# Side-chain swaps in a minibinder against FliW

The target was the flagellar assembly factor FliW from Desulfovibrionales.

Target sequence: MDQTEQKKVDTRLGQFILEEDKSIHFPRGLIGMERFKEFALLQIKPDSPFLLLQSLDDSRLGLLVADPFSFIREFEVRLSSVEENVLQVEDKKDLAIMVTVSIPSGNPESATLNLSGPIVINSKKKLGLQSVQAEPGTRSRVLLSELKSVPDHSDITHL

Starting binder sequence: RIYKSENGKFVELDLEDFRKLGRKKVKDPVKAAKEFIEELKKLLREEGYNPDKFNFDYRFYEKQ

Computed backbone of the complex, before any changes:
């Protein structure tokens, strides 16, 4: 039986109410931010493919993330057995994949996706990690301007 | 389930709602990024912050 508690969370964008079972724990933190282990995924604008992964440990800090499947037809994430154990994977259908987004100087014409370090979340366990994809050809800086007019795709949830 | 702040600015996103995002193609990715950044700046201004004092790279944070 899950116990649901709510707490008020302050951010630089305002306050929101967080149910306890909606926080996401990153046991190893994120690359370059390993001490930050608790996050919430925020929808800033309805129908946007972009989201904010907000630190619950520091109101000043978040990551710009996006659903890669809103932009690209083919994207595959491979997890090691260690990563699967960290995520406590029981069913790959429980996994959600995000990529980080860079918008240098706030200029959307220069925006890029990082496909080489996807963030993977076990939605059932509320556990996340950032995985380094070492496959040849995996790109770390994909310009959004080069992705215009992407065709519809089927839901790609296999890893 | 989606939770909104008291003023309706943003919500916590469920995984199921996130998976639905990938089923809708983005016709103009740069325009979508522009709209997202402008919404972030709007929210910052509504909270009394100067958006020019914020970094919008992969880390969103207030610059020193």

All structures were predicted, and every binding outcome was computed from their interfaces rather than measured.

## Asparagine in place of Ser5, tryptophan in place of Phe36

This candidate ranked level with the starting design, which remained the incumbent. In the binder's second helix, Trp36 kept phenylalanine's contacts with target Ile44, Phe50 and Leu51, reached Leu64 and hydrogen-bonded to the Phe50 backbone. Nearby binder Ala32 lost its packing, possibly offsetting those gains. Loop position 5 stayed peripheral.

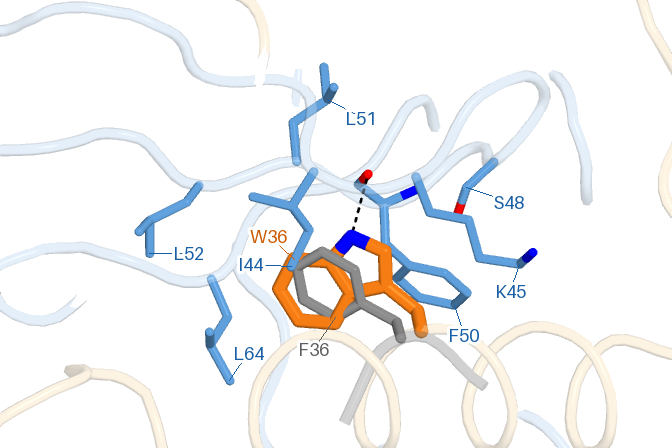
Tryptophan (orange) in place of binder Phe36 (gray), with target residues including Ile44, Phe50 and Leu64 in blue. Each close-up shows one of several predicted models, with close polar atoms joined by dashes; the discussion ignores those that don't recur across predictions.

## Leucine in place of Phe10, tryptophan in place of Leu13, alanine in place of Pro29

These swaps were predicted to be neutral together. The smaller loop residue Leu10 held target Leu13 and Phe16 but lost Gly14, Leu42 and Ile44. On the binder strand, Trp13 reproduced leucine's contacts, while helical Ala29 gave up only target Lys148.

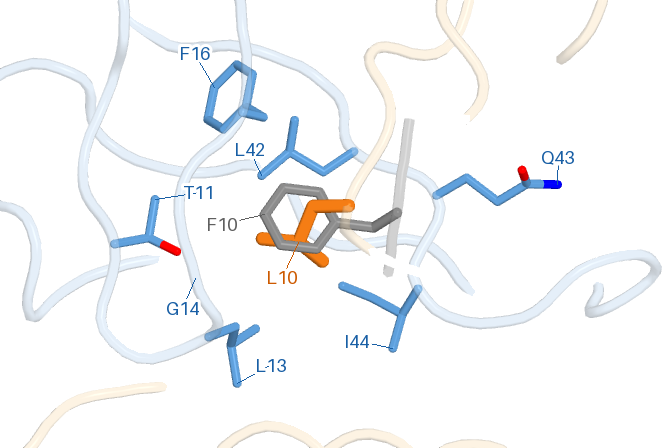
Leucine in place of Phe10, beside target Leu13, Phe16 and Leu42.

## Tryptophan in place of Lys25, threonine in place of Arg59

Predicted binding hardly changed. Where binder Lys25 had only grazed the surface, tryptophan lay against target Ser70 through Arg73. In another loop, Thr59 kept target Met33 and added Leu61. The binder strand, however, lost its backbone hydrogen bond to target Leu41.

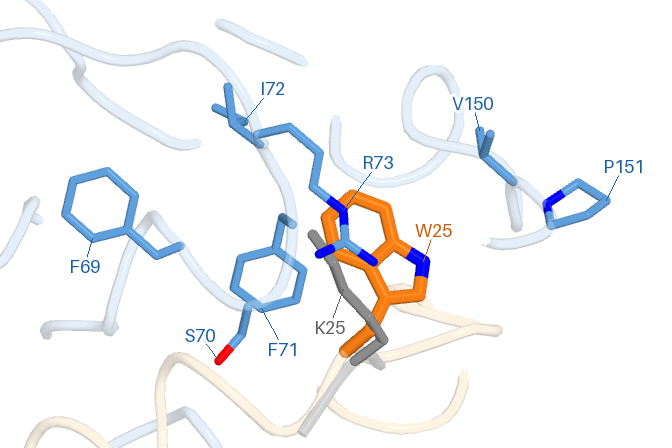
Tryptophan in place of Lys25, near target Ser70, Phe71 and Arg73.

## Tryptophan in place of Val30, valine in place of Tyr58

The candidate scored below the incumbent. Early in the second helix, Val30 had touched target Pro108, Glu109, Leu144 and Ser145. Tryptophan lost Leu144 and Ser145, suggesting that it was too bulky for this site. Loop residue Val58 added a backbone hydrogen bond to target Val101, though neither swap was assessed alone.

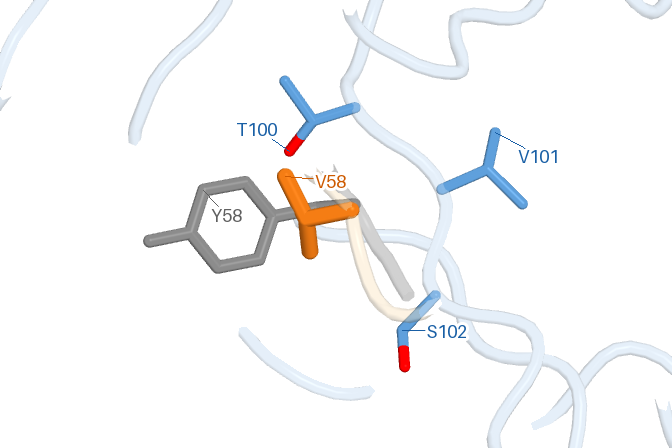
Valine in place of Tyr58, alongside target Thr100, Val101 and Ser102.

## Isoleucine in place of Arg19, leucine in place of Ile37, isoleucine in place of Leu43

The computed effect was negligible. In the first helix, Ile19 exchanged arginine's hydrogen bond to the target Lys93 backbone for packing against Asp94 and Ala96. The conservative second-helix swaps preserved hydrophobic contacts, Leu37 with target Ile103 and Ile43 with target Leu13.

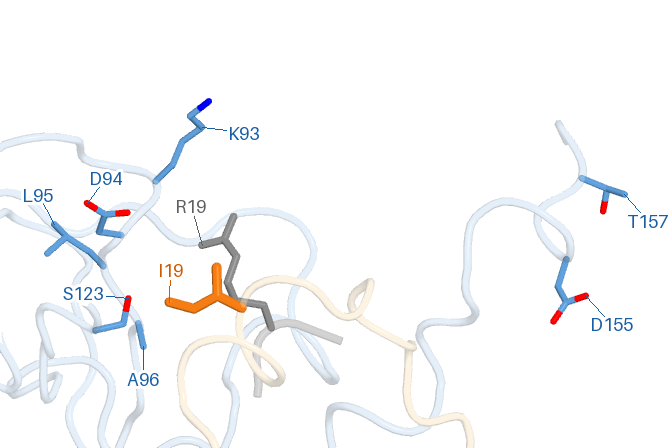
Isoleucine in place of Arg19, near target Lys93, Asp94 and Ala96.

## Leucine in place of Lys24, glutamine in place of Glu47

This pair ranked alongside the incumbent. Loop position 24, previously marginal, now rested against target Asp47 and Ser48, but binder Val26 lost its backbone bond to target Ser70. Helical Gln47 touched target Leu13 and Gly14 as glutamate had, so that packing apparently needed no charge.

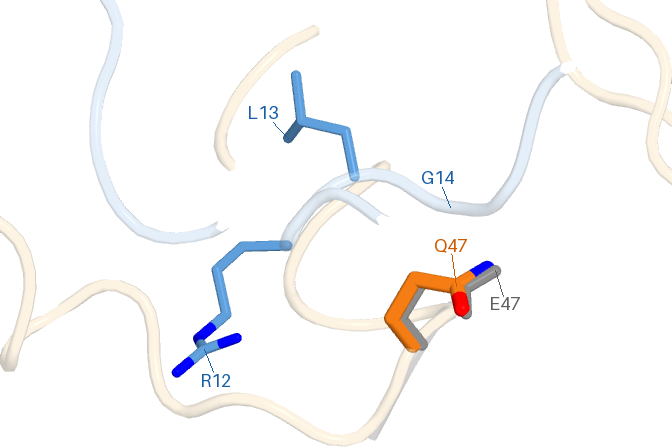
Glutamine in place of Glu47, beside target Arg12, Leu13 and Gly14.

## Glutamine in place of Tyr3, tyrosine in place of Phe56

These loop swaps were predicted to improve binding and were carried forward. Tyr56 retained the backbone hydrogen bond to target Ile103 and added packing against Ile103 and Gly106. Gln3 gave up tyrosine's hydrogen bond and packing with target Glu19. The contacts made position 56 the likelier contributor, without establishing it.

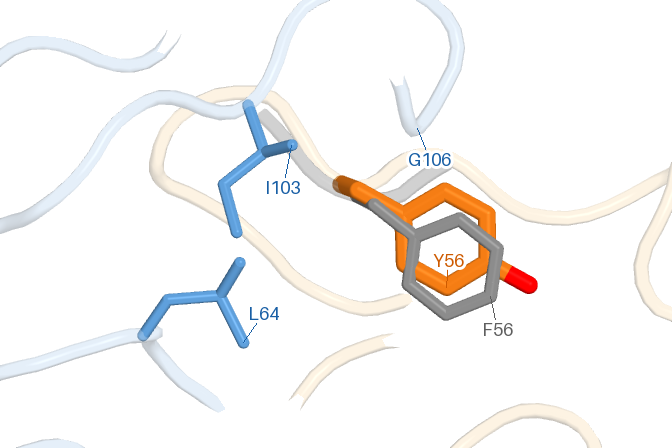
Tyrosine in place of Phe56, with target Leu64, Ile103 and Gly106.

## Tyrosine in place of Phe10, glutamine in place of Tyr58

Against the new incumbent, this candidate scored about the same. Tyr10 kept the ring's packing and added hydrogen bonds to target Thr11 and the Gly14 backbone, while Gln58 bonded to target Thr100. These polar loop contacts may merely have replaced bonds to water.

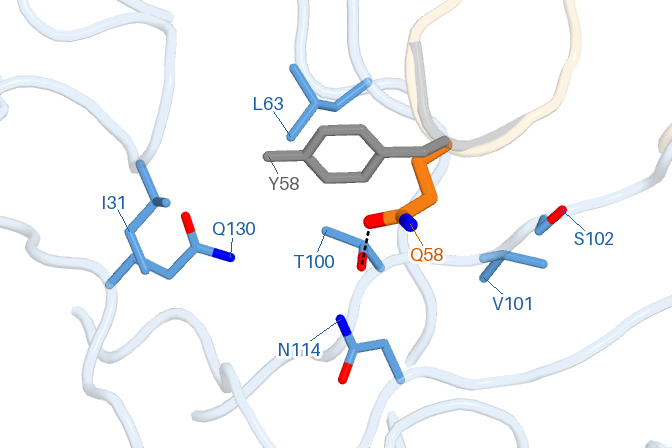
Glutamine in place of Tyr58, near target Thr100, Val101 and Ser102.

## Leucine in place of Glu12, glutamine in place of Glu47

The combination was predicted to be neutral. On the strand, Leu12 kept target Phe16 and Lys22 and reached Leu42, but sacrificed glutamate's hydrogen bond to the Glu19 backbone. Binder Asp14 also lost its salt bridge to target Lys22. Gln47 again behaved like glutamate.

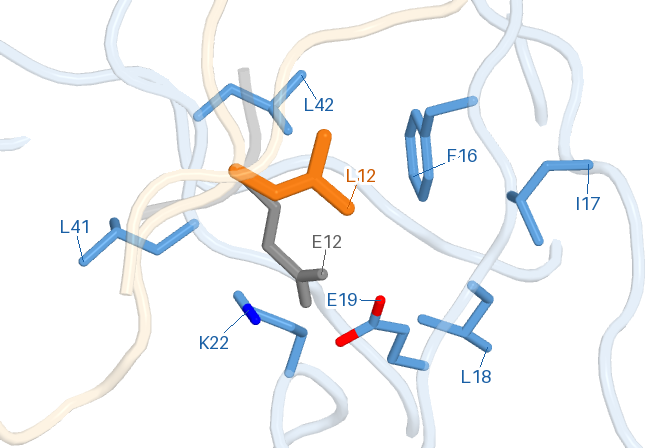
Leucine in place of Glu12, among target Phe16, Lys22 and Leu42.

## Tyrosine in place of each of Asp14, Phe36 and Leu44

This candidate ranked far lower. Loop residue Tyr14 could not keep aspartate's salt bridge to target Lys22. In the second helix, Tyr36 retained its hydrophobic neighbors and bonded to the target Leu51 backbone, while Tyr44 still met target Arg12 and Leu13. Packing thinned around the binder strand. Lost charge, a buried hydroxyl or crowding could each have contributed.

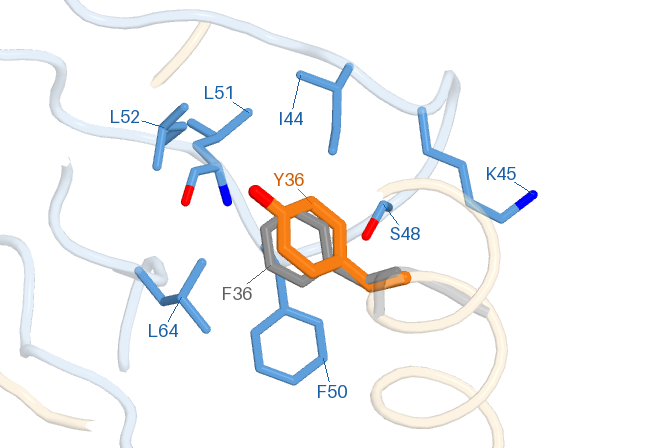
Tyrosine in place of Phe36, among target Phe50, Leu51 and Leu64.

## Threonine in place of Glu12, methionine in place of Leu15

The ranking was essentially unmoved. Strand residue Thr12 traded target Lys22 and Glu19 for Leu42. In the first helix, Met15 held target Ile121 and Ser123 but lost Ile24 and Lys126, suggesting some tolerance for another nonpolar side chain.

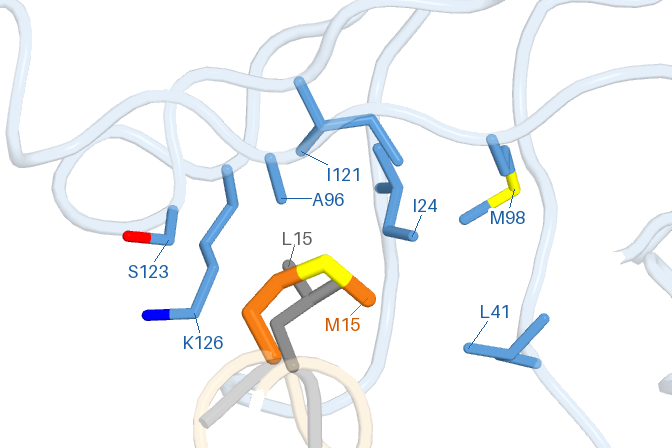
Methionine in place of Leu15, near target Ile24, Ile121 and Ser123.

## Tyrosine in place of Val30, leucine in place of Lys41

These second-helix swaps were computed to be unfavorable. Like tryptophan before it, Tyr30 lost target Leu144 and Ser145, strengthening the inference that large rings fit poorly here. Position 41 had little target contact before or after. Binder Tyr58 also lost its backbone bonds to target Leu64 and Val101.

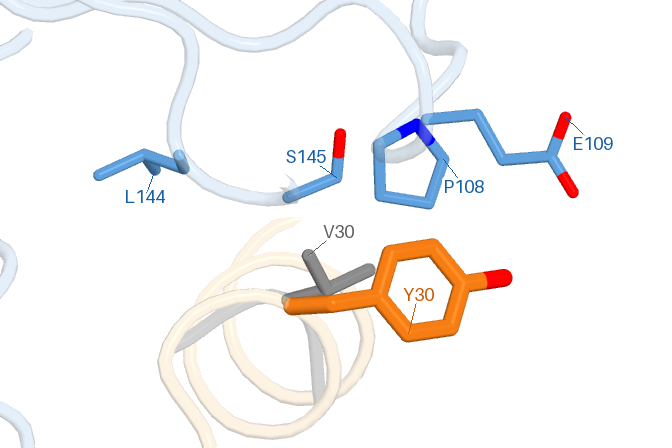
Tyrosine in place of Val30, with target Pro108, Glu109, Leu144 and Ser145.

## Alanine in place of Val11, isoleucine in place of Glu12

The candidate scored above the incumbent and replaced it. Ala11 preserved the backbone bond to target Gln43, while Ile12 kept target Phe16 and Lys22 and added Leu42. Isoleucine combines hydrophobicity with a preference for strands, which may have helped. However, leucine and threonine had also reached Leu42 in neutral candidates, so that contact alone did not explain the gain.

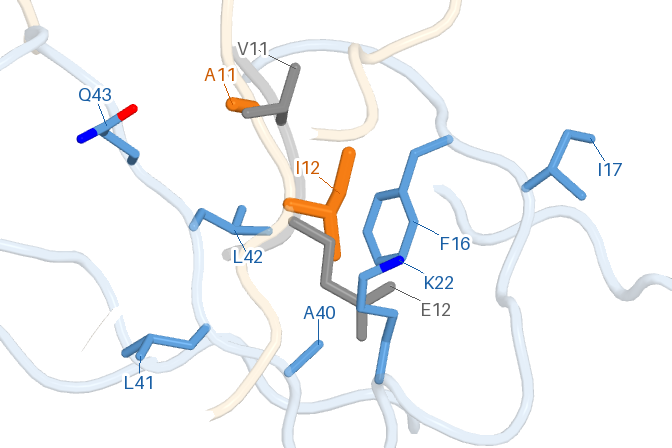
Alanine and isoleucine in place of Val11 and Glu12, beside target Phe16, Leu42 and Gln43.

## Isoleucine in place of Arg19, arginine in place of Lys34

No clear change in binding was predicted. In the second helix, Arg34 stayed against target Pro108 and formed a salt bridge with Glu109. In the first, Ile19 lost arginine's hydrogen bonds to target Lys93 and Ser123. The effects may have canceled.

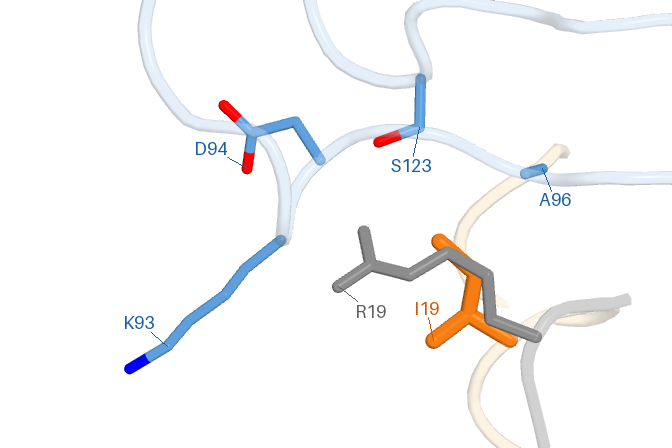
Isoleucine in place of Arg19, near target Lys93, Ala96 and Ser123.

## Methionine in place of Asn7, arginine in place of Leu15

This pair was predicted to impair binding severely. Arg15 formed a salt bridge with target Asp94 but abandoned leucine's packing against Ile24, Ile121 and Lys126. A charged group probably suited that largely nonpolar patch poorly. Loop residue Met7 also lost asparagine's hydrogen bond to the target Leu13 backbone, so either swap could have been responsible.

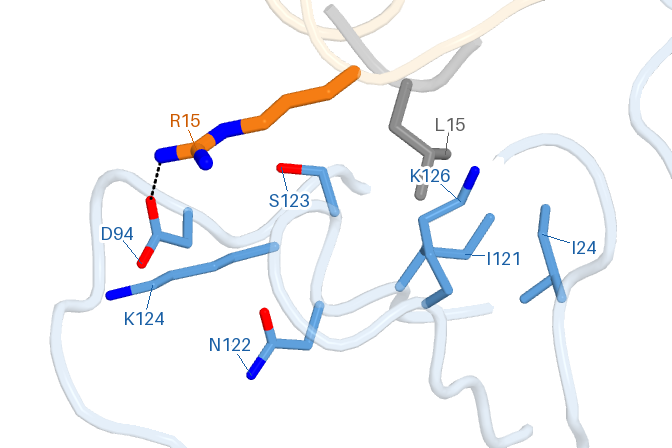
Arginine in place of Leu15, with target Ile24, Asp94 and Ile121.

## Arginine in place of Gln3, leucine in place of Arg59, methionine in place of Tyr61

These loop swaps scored on a par with the incumbent. Arg3 exchanged hydrogen bonds to target Ile17 and Lys22 for a salt bridge with Glu19. Leu59 lost a bond to target Gly32 but picked up Leu61, from which binder Met61 had largely withdrawn.

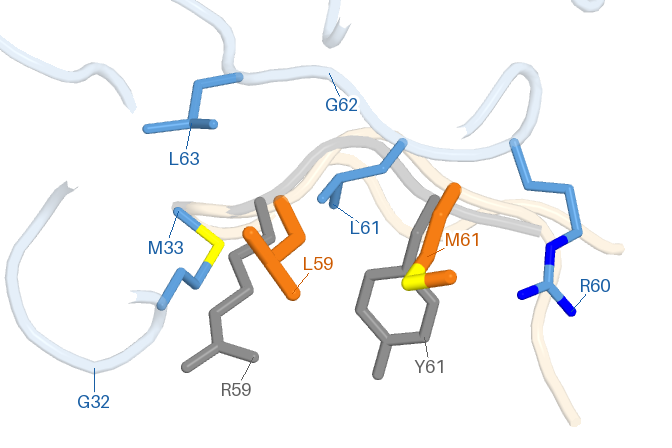
Leucine and methionine in place of Arg59 and Tyr61, near target Met33 and Leu61.

## Proline in place of Glu6, leucine in place of Ile37, alanine in place of Glu39

The candidate ranked neither clearly higher nor lower. Loop residue Pro6, lacking an amide hydrogen, lost the backbone bond to target Gln15 and leaned on Phe16 instead. In the second helix, Leu37 added target Ser105, and position 39 shifted from target Ile44 to Lys45.

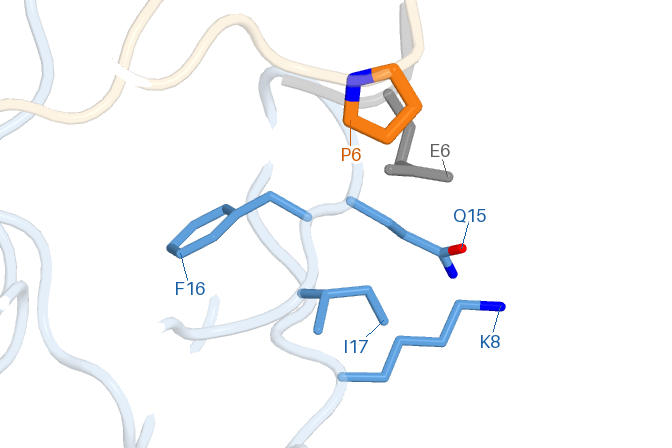
Proline in place of Glu6, alongside target Gln15, Phe16 and Ile17.

## Arginine in place of Lys34, glutamate in place of Tyr58, proline in place of Arg59

Predicted to be beneficial together, these swaps entered the incumbent. Arg34 again bridged to target Glu109. In the terminal loop, Glu58 hydrogen-bonded to target Thr100 where tyrosine had bonded to Arg141, and Pro59 lay against target Met33 and Leu61, perhaps stiffening the binder. Similar contacts had appeared in neutral candidates, leaving the source of the gain unresolved.

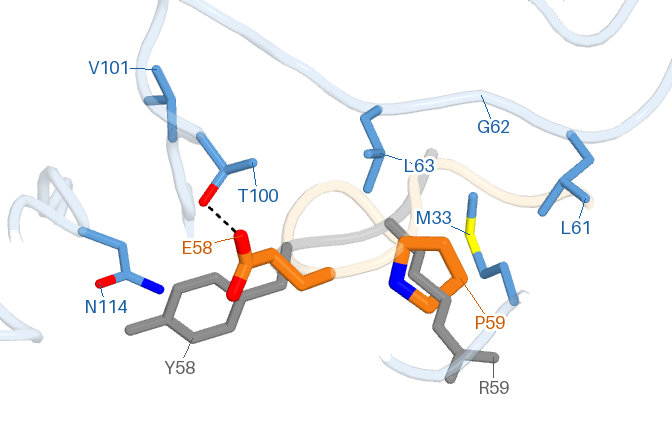
Glutamate and proline in place of Tyr58 and Arg59, near target Met33, Leu61 and Thr100.

## Lysine in place of Arg19, valine in place of Ile37

These conservative helix swaps were computed to be neutral and were not retained. Lys19 preserved arginine's contacts with target Lys93 and Ala96 and added a hydrogen bond to Ser123. The shorter Val37 still reached target Ile103.

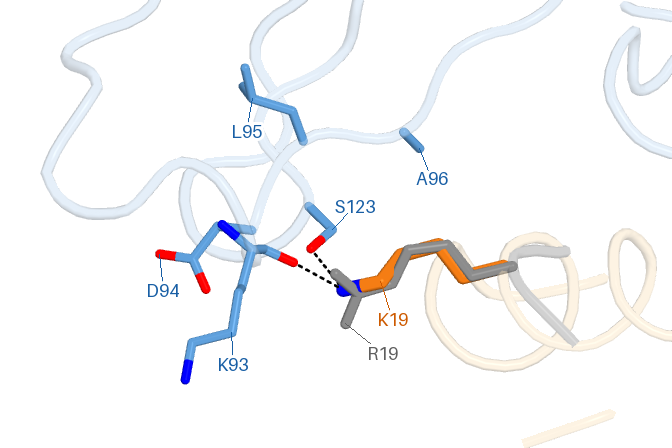
Lysine in place of Arg19, beside target Lys93, Ala96 and Ser123.

## The final design and what the predictions favored

The best design carried Gln3, Ala11, Ile12, Arg34, Tyr56, Glu58 and Pro59. It ranked far above the start, with a confidently predicted interface.

Final sequence: RIQKSENGKFAILDLEDFRKLGRKKVKDPVKAAREFIEELKKLLREEGYNPDKFNYDEPFYEKQ

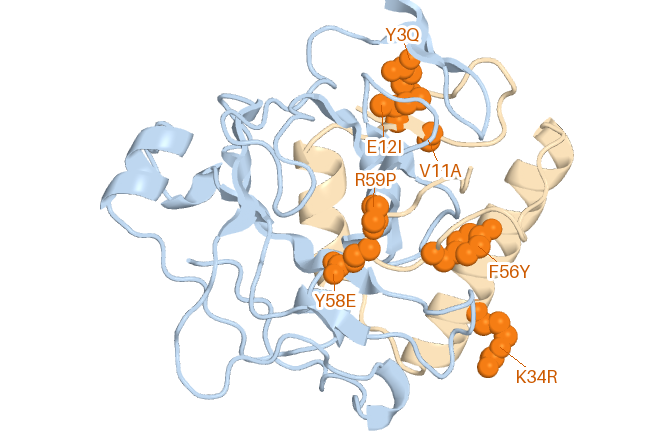
The final complex, with FliW pale blue, the binder pale orange and changed side chains as orange spheres.

The predictions favored backbone pairing from binder positions 11, 13, 56 and 60 to target Gln43, Leu41, Ile103 and Gly62, respectively. Hydrophobic side chains anchored the helices: Leu15 against target Ile24 and Ile121, Phe18 and Phe36 around target Leu51, and compact Val30 between target Pro108 and Leu144.

Gains, always from combined swaps, accompanied a branched nonpolar residue at binder position 12, tyrosine at 56, arginine at 34 facing target Glu109, and glutamate followed by proline at 58 and 59.

The predictions argued against large aromatics at binder position 30, arginine at 15 paired with methionine at 7, and simultaneous tyrosines at 14, 36 and 44. Extra hydrogen bonds or salt bridges often brought no computed benefit, and were best pursued with the existing nonpolar packing intact.